The site on large ribosomal subunit protein uL13 posed a problem of mixed chemistry. Aliphatic side chains and glycine backbone lay among many lysines and arginines, so a binder had to cover nonpolar surface while accommodating the positive charge around it. The starting design was a 76-residue minibinder with two helices. All structures and outcomes described here were predicted by a model, and none came from experiment.

Target sequence: MSTYTPKAGDVTRTWHVIDATDVVLGRLAVQAANLLRGKHKPTFAPHVDGGDFVVIINAEKVAISGNKREGKFLYHHSGHPGGLKSRSVGEVLDKNPDRLVEKAIVGMLPKNKLGRAISSKLKVYAGPNHPHAAQQPVPFEIKQVAQ

Starting binder sequence: SDALLELALELLERTEELTENYRRRRERRRRRRRDDDDDDDDDDDAEFDEDIMGLIIEEFRDDARELMREALREQQ

Co-folded model of the target and the binder:
């Protein structure tokens, strides 16, 4: 009869490393979030943080669809006279690609206390190096159809 | 495949939620501009984060469409 609900000390967590190079942002985000939530585990329960740690490297090389980097602008109004402002997609990618990827992945998580706890297991790095070698993260390859 | 379809549906569902939250945050910031306390400094940081979220939402929609197409091709 009983439903087993793992306690924090019962959860076995793996570390994964995902190379974001040429990975499409949405596919990266949904699959990284599934690892963080533990959806790949048969013991998954939506109210329990039973997921894994995820390290993203090379966030600066994430794939953005189409030719948006140079040809797409993001517009916002400052609220002051003459205050329409714009920012190119390229500027966002050049300034903080790690923040872009981090927000994309966190955006896939619940907006509650559980989701904030889950998000603490995400580590995002713009370049190829990370400081988590001691945790022996296992490479996770995101399957993509060659385009 | 059923796995790719599930990924696409999760992405679409979350994208709709992000879009709603994005619109609400923009509306709250526009209303707060009538308050003189500290709008200038908050606006710069919030504008960058708003631009990031706008880009994410657009990319998620494009990516979900491609995931759906891939899932349908694998069913054949």

Each variant was compared with the parent sequence, meaning the best design up to that point.

## Variant 1

The combination D51S, L55I, I56L and E59L was expected to reduce affinity and was dropped. On binder helix 2, Ser51 lost the aspartate's salt bridge to target Arg87 and hydrogen bond to His76. Leu59 traded polar bonds to target Ser65 and Lys68 for nonpolar contact with Val89. Ile55 lost target Val89 and Leu100, while Leu56 kept the same partners. The missing polar bonds were a plausible cause, though no edit was isolated.

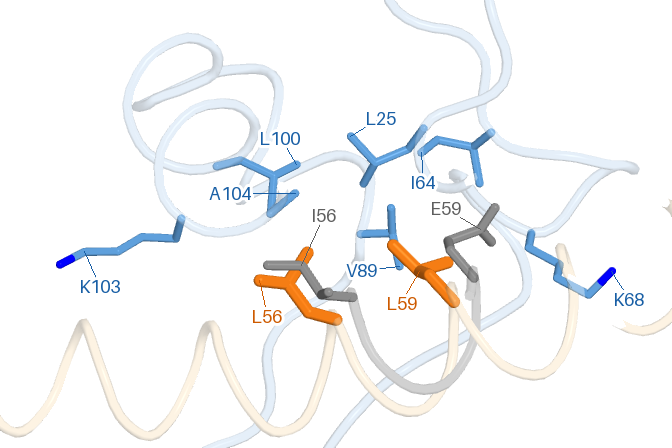
E59L and I56L near target Ile64, Lys68, Val89 and Leu100, with old side chains in gray, new ones in orange and target residues in blue. These views use one predicted model apiece and draw its polar contacts as dashes; the text goes by what most predictions agree on, which may be fewer bonds.

## Variant 2

D51N, I52V, L67R and R73F, all on helix 2, were together expected to reduce affinity greatly. The variant could not be placed reliably on the target and was discarded. In the parent sequence, Asp51 had paired with target Arg87, Ile52 had rested against target Leu100, and Leu67 against target Arg27, while Arg73 had no lasting partner. Removing an acid and adding a base opposite arginines may have been unfavorable.

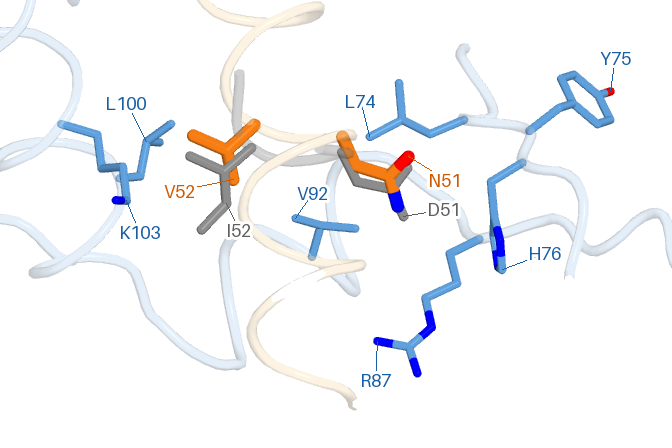
D51N and I52V with target His76, Arg87, Leu100 and Lys103.

## Variant 3

E10M, R33K, L55M and E70K were expected to reduce affinity, so the parent sequence stayed. Binder Met10 and Lys70 gave up salt bridges to target Lys39 and Arg27, meeting Val30 and the Ala146 backbone instead. Binder Lys33 lost the arginine's hold on target Ser78, and Met55 exchanged target Leu100 for Val92. The cost could not be assigned to any one edit.

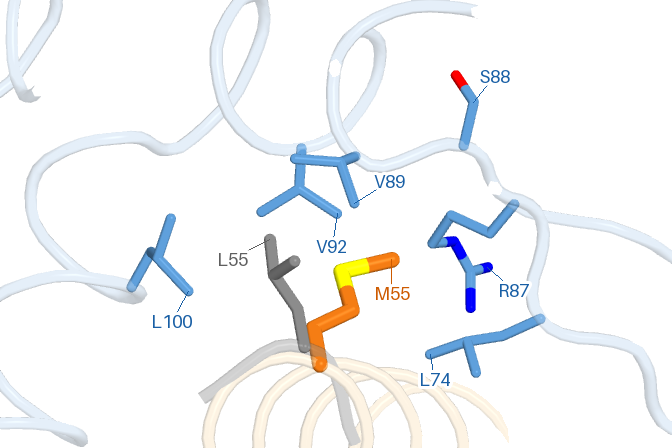
L55M among target Leu74, Val89, Val92 and Leu100.

## Variant 4

With L7Y, E58Y, E70W and R73M, the prediction was reduced affinity, and the set was dropped. Binder Tyr7 stayed against target Val30 and hydrogen-bonded to Gln31, while binder position 73 remained unengaged. The aromatics at 58 and 70 removed salt bridges to target Lys72 and Arg27 and found little to lie against, probably a poor exchange.

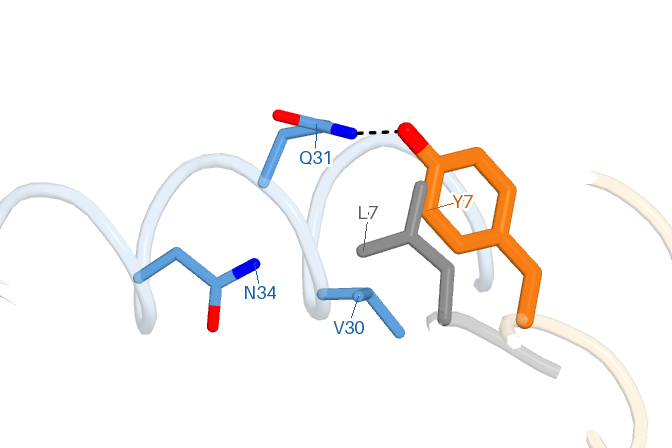
L7Y beside target Val30, Gln31 and Asn34.

## Variant 5

R14E alone was expected to reduce affinity sharply and was rejected. Arg14, on binder helix 1, had lain against target Gly107 and Met108 and hydrogen-bonded to the Met108 backbone. Glu14 kept only nonpolar contact with Met108. A carboxylate cannot donate a hydrogen bond, and its charge may have been ill suited to the backbone carbonyls there.

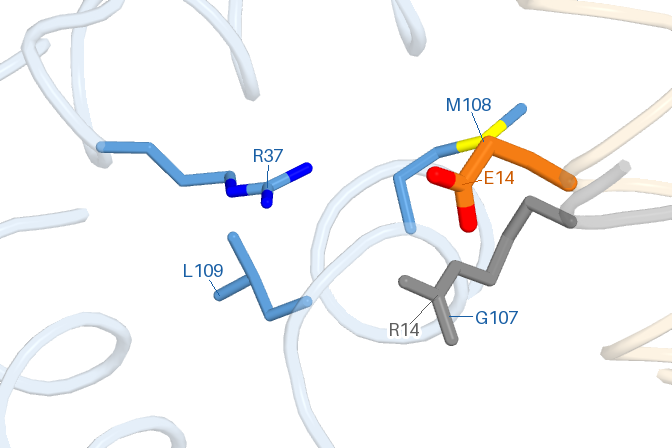
R14E with target Arg37, Gly107, Met108 and Leu109.

## Variant 6

D63V alone was expected to enhance affinity and entered the parent sequence. Asp63, on binder helix 2, had touched target Val24 and Gly26 and hydrogen-bonded to the Gly26 backbone; Val63 simply rested against Gly26. Elsewhere, contacts shifted both ways: binder Leu55 gained target Ile64 and Val92, for example, while Phe60 lost target Leu25. Valine may have covered the glycine without the cost of stripping water from a charged group.

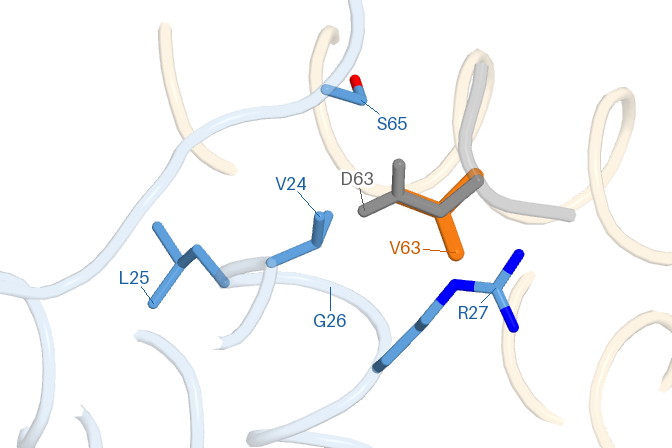
D63V near target Val24, Leu25, Gly26 and Arg27.

## Variant 7

Together, E10Q, R34A, D45E and F48L were expected to enhance affinity, and all were carried forward. Binder Glu10 had been paired with target Arg37 and Lys39, whereas Gln10 lay against target Val30 and hydrogen-bonded to Asn34. Binder Glu45, longer than the unengaged aspartate, reached target Arg99 in a salt bridge. Leu48 retained target Arg87 and Asn96 from the phenylalanine's wider footprint, and binder position 34 stayed clear of the target. Either new polar bond could have helped, but neither was tested separately.

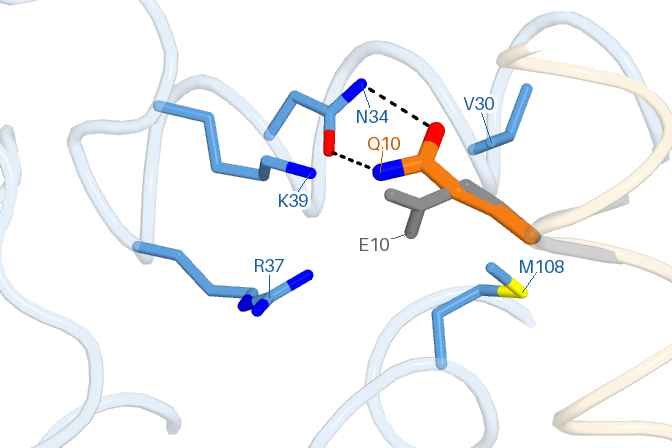
E10Q with target Val30, Asn34, Arg37 and Lys39.

## Variant 8

L5I, E16P, E47D and D49K left expected affinity about the same and were not retained. Binder positions 5 and 16 had no stable target partner, and Asp47 preserved the hydrogen bond to target His76. Lys49 gave up salt bridges to target Arg99 and Lys103 and brought a like charge near Arg99. The contacts did not explain why this, or a proline within helix 1, cost so little.

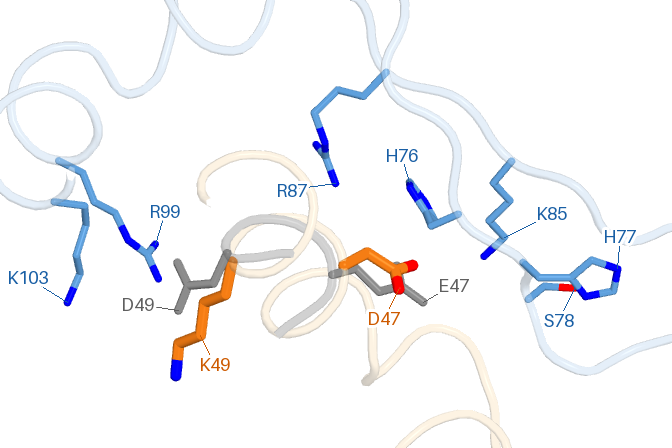
E47D and D49K near target His76, Arg99 and Lys103.

## Variant 9

On its own, D49K was expected to leave affinity essentially unchanged, and the parent sequence stood. The salt bridges again disappeared, and binder Lys49 only grazed target Arg99. Ion pairs open to water often contribute little net energy, which may have applied here.

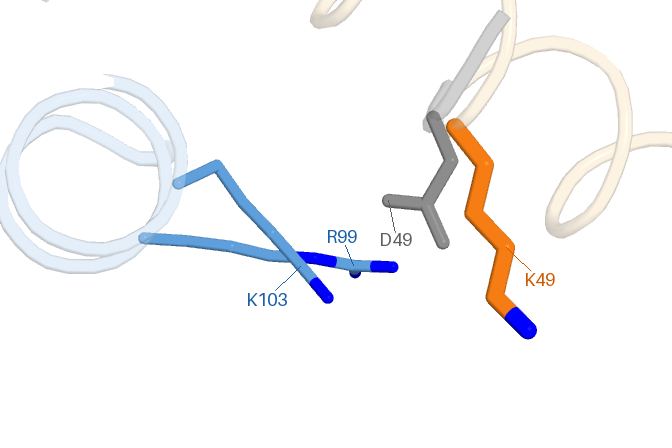
D49K opposite target Arg99 and Lys103.

## Variant 10

L55I made no appreciable difference to predicted affinity and was not adopted. Binder Ile55 kept target Leu74, Val89 and Leu100 and exchanged Ile64 for Val92. This hydrophobic patch apparently accepted either isomer, suggesting that L55I alone did not account for variant 1.

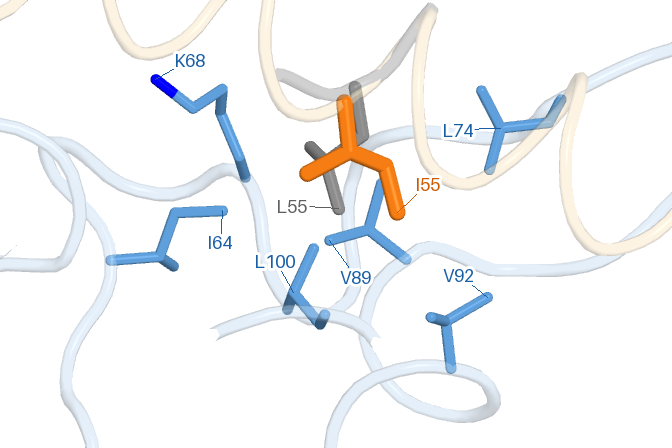
L55I among target Ile64, Leu74, Val89, Val92 and Leu100.

## Variant 11

For Q10L, R14Y, D40E and E58G, a large reduction in affinity was expected, and none was kept. Binder Leu10 lost target Val30 and Asn34. Tyr14 bonded to target Arg37 and the Met108 backbone, replacing the arginine's bonds to the Gly107 and Leu109 backbone. Gly58 lost the salt bridge to target Lys72, while binder loop position 40 remained free. Lost contacts, a bulky ring and a flexible glycine within helix 2 could each have contributed.

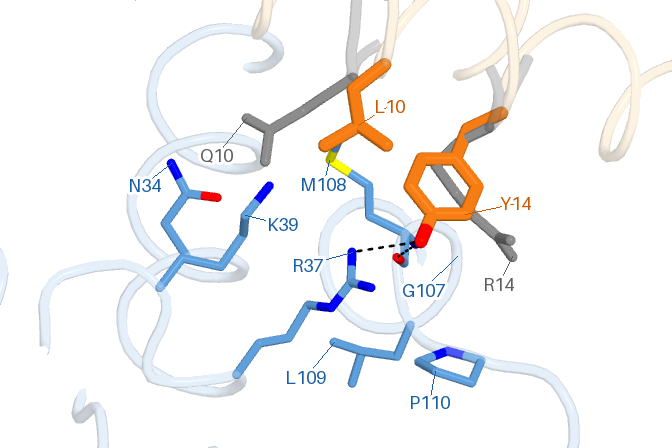
R14Y and Q10L near target Asn34, Arg37, Gly107 and Met108.

## Variant 12

L7I, L11T, E50K and L55P were expected to reduce affinity markedly and were set aside. Binder Ile7 only brushed target Val30 and Gln31, Thr11 lost target Met108, and Lys50 lost a faint contact with target His76. Pro55 retained just Val89 of the target's hydrophobic patch. Nonpolar coverage thinned on both helices, and proline, lacking a backbone NH, may also have distorted helix 2.

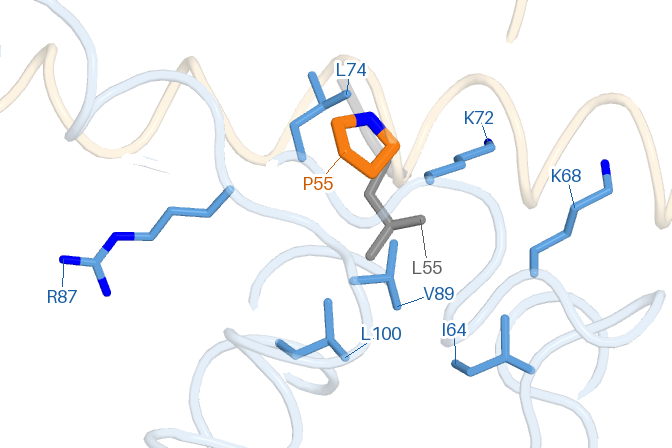
L55P with target Ile64, Leu74, Val89 and Leu100.

## Variant 13

N21E was predicted to be neutral for affinity, so the parent sequence kept Asn21. On helix 1, Glu21 turned a marginal contact with target Lys111 into a salt bridge, while binder Glu58 lost contact with target Lys68. The new pair may have done little more than replace interactions with water.

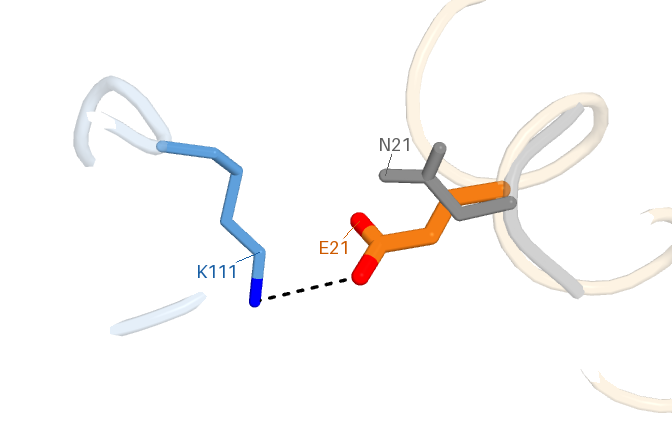
N21E beside target Lys111.

## Variant 14

The set Q10W, R14T, E47H and F60T was expected to reduce affinity greatly and was discarded. Binder Trp10 spread over target Val30, Ala33, Arg37 and Met108 but lost the bond to Asn34. Thr14 and His47 still touched target Met108 and His76, respectively, but made no hydrogen bonds to the target. Thr60 vacated the surface that phenylalanine had covered at target Gly26, Ala29, Ala104 and Met108, a likely cost that was not isolated.

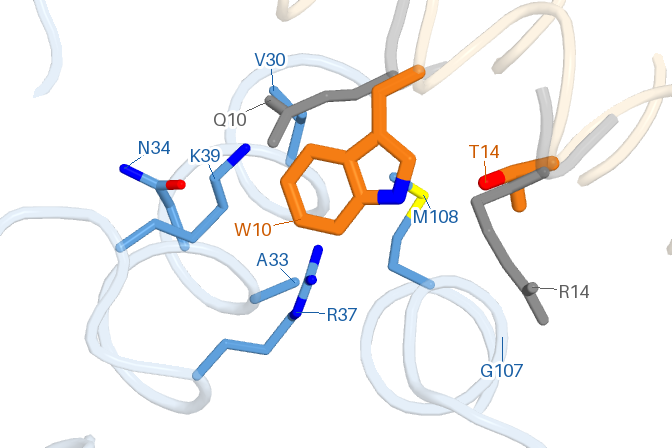
Q10W and R14T near target Val30, Asn34, Arg37 and Met108.

## Variant 15

With R14Q, expected affinity held about level, and the edit was not carried forward. Binder Gln14 lost the bonds to the target backbone at Gly107 and Leu109, but stayed against Met108 and hydrogen-bonded to Lys111. Positive charge thus seemed dispensable here. The glutamate in variant 5 more likely suffered from its negative charge or its lack of a donor.

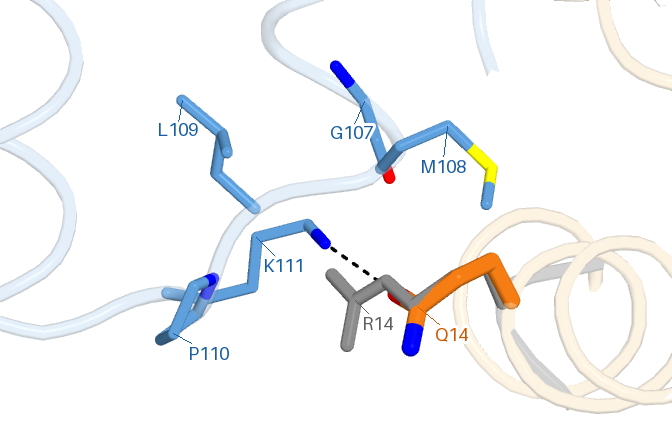
R14Q with target Gly107, Met108, Leu109 and Lys111.

## Variant 16

I56V was expected neither to enhance nor to reduce affinity noticeably, and the parent sequence remained. The shorter side chain kept target Ala104 but no longer reached Leu100 or Lys103. Binder Met53 came against target Lys103, perhaps compensating.

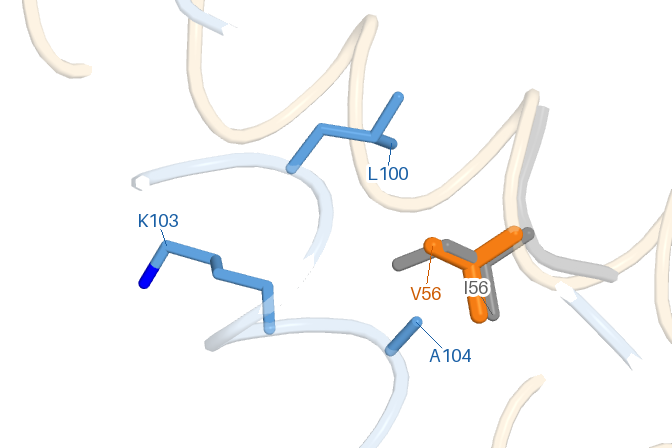
I56V beside target Leu100, Lys103 and Ala104.

## Variant 17

D51S by itself was expected to reduce affinity and was rejected. Binder Ser51 still touched target Leu74 and bonded to the Tyr75 backbone, but lost the His76 hydrogen bond and Arg87 salt bridge. Unlike the acid at binder position 49, this carboxylate appeared to matter, possibly because it lay snugly against its partners. Its loss may also have contributed in variants 1 and 2.

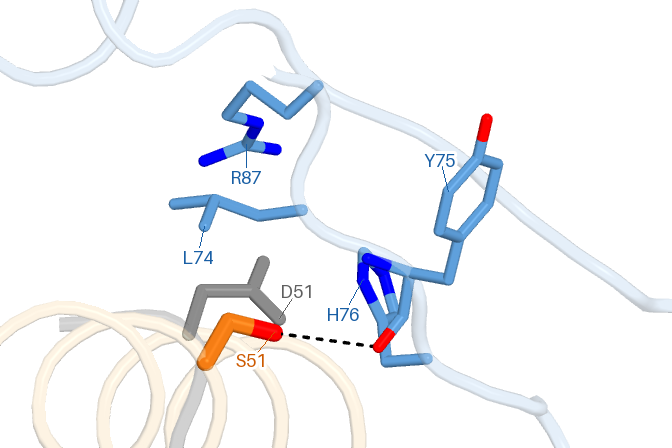
D51S with target Leu74, Tyr75, His76 and Arg87.

## The resulting design

The best design overall was variant 7, which carried E10Q, R34A, D45E, F48L and D63V relative to the start. It was expected to enhance affinity over the starting design, and its interface was predicted with confidence.

Final binder sequence: SDALLELALQLLERTEELTENYRRRRERRRRRRADDDDDDDDDDEAELDEDIMGLIIEEFRDVARELMREALREQQ

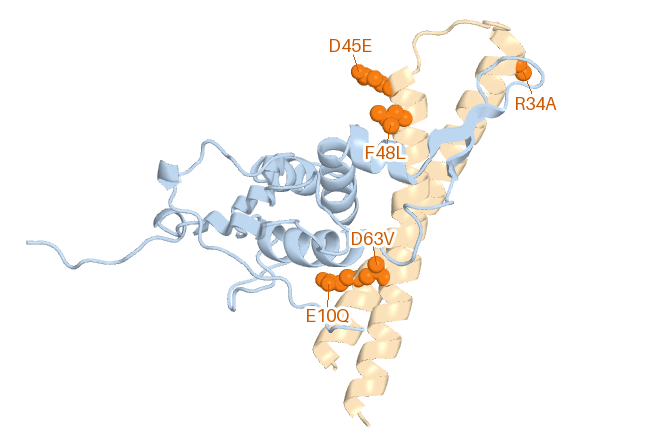
The final complex, with the target in pale blue, the binder in pale orange and side chains differing from the start as orange spheres.

## What the predictions favored

The predictions favored a nonpolar core spanning both binder helices. Leu7 and Leu11 covered target Val30; Ile52, Leu55 and Ile56 surrounded target Leu100; and Phe60 and Val63 covered target Gly26. Valine in place of aspartate at 63 was the only gain traced to a single edit. Isoleucine at 55 and valine at 56 were each tolerated.

Among the binder's polar positions, the predictions favored aspartate at 51, facing target His76 and Arg87, and a long, flexible donor at 14, either arginine or glutamine. Binder Gln10, Glu45, Glu58, Glu59 and Glu70 had support only from combined edits. Salt bridges made from binder positions 21 and 49 mattered little, despite the target's basic character.

The clearest binder substitutions to avoid were glutamate at 14 and serine at 51. Combinations that stripped acids from 58, 59 or 70, or thinned the core with proline at 55 or threonine at 60, were also disfavored.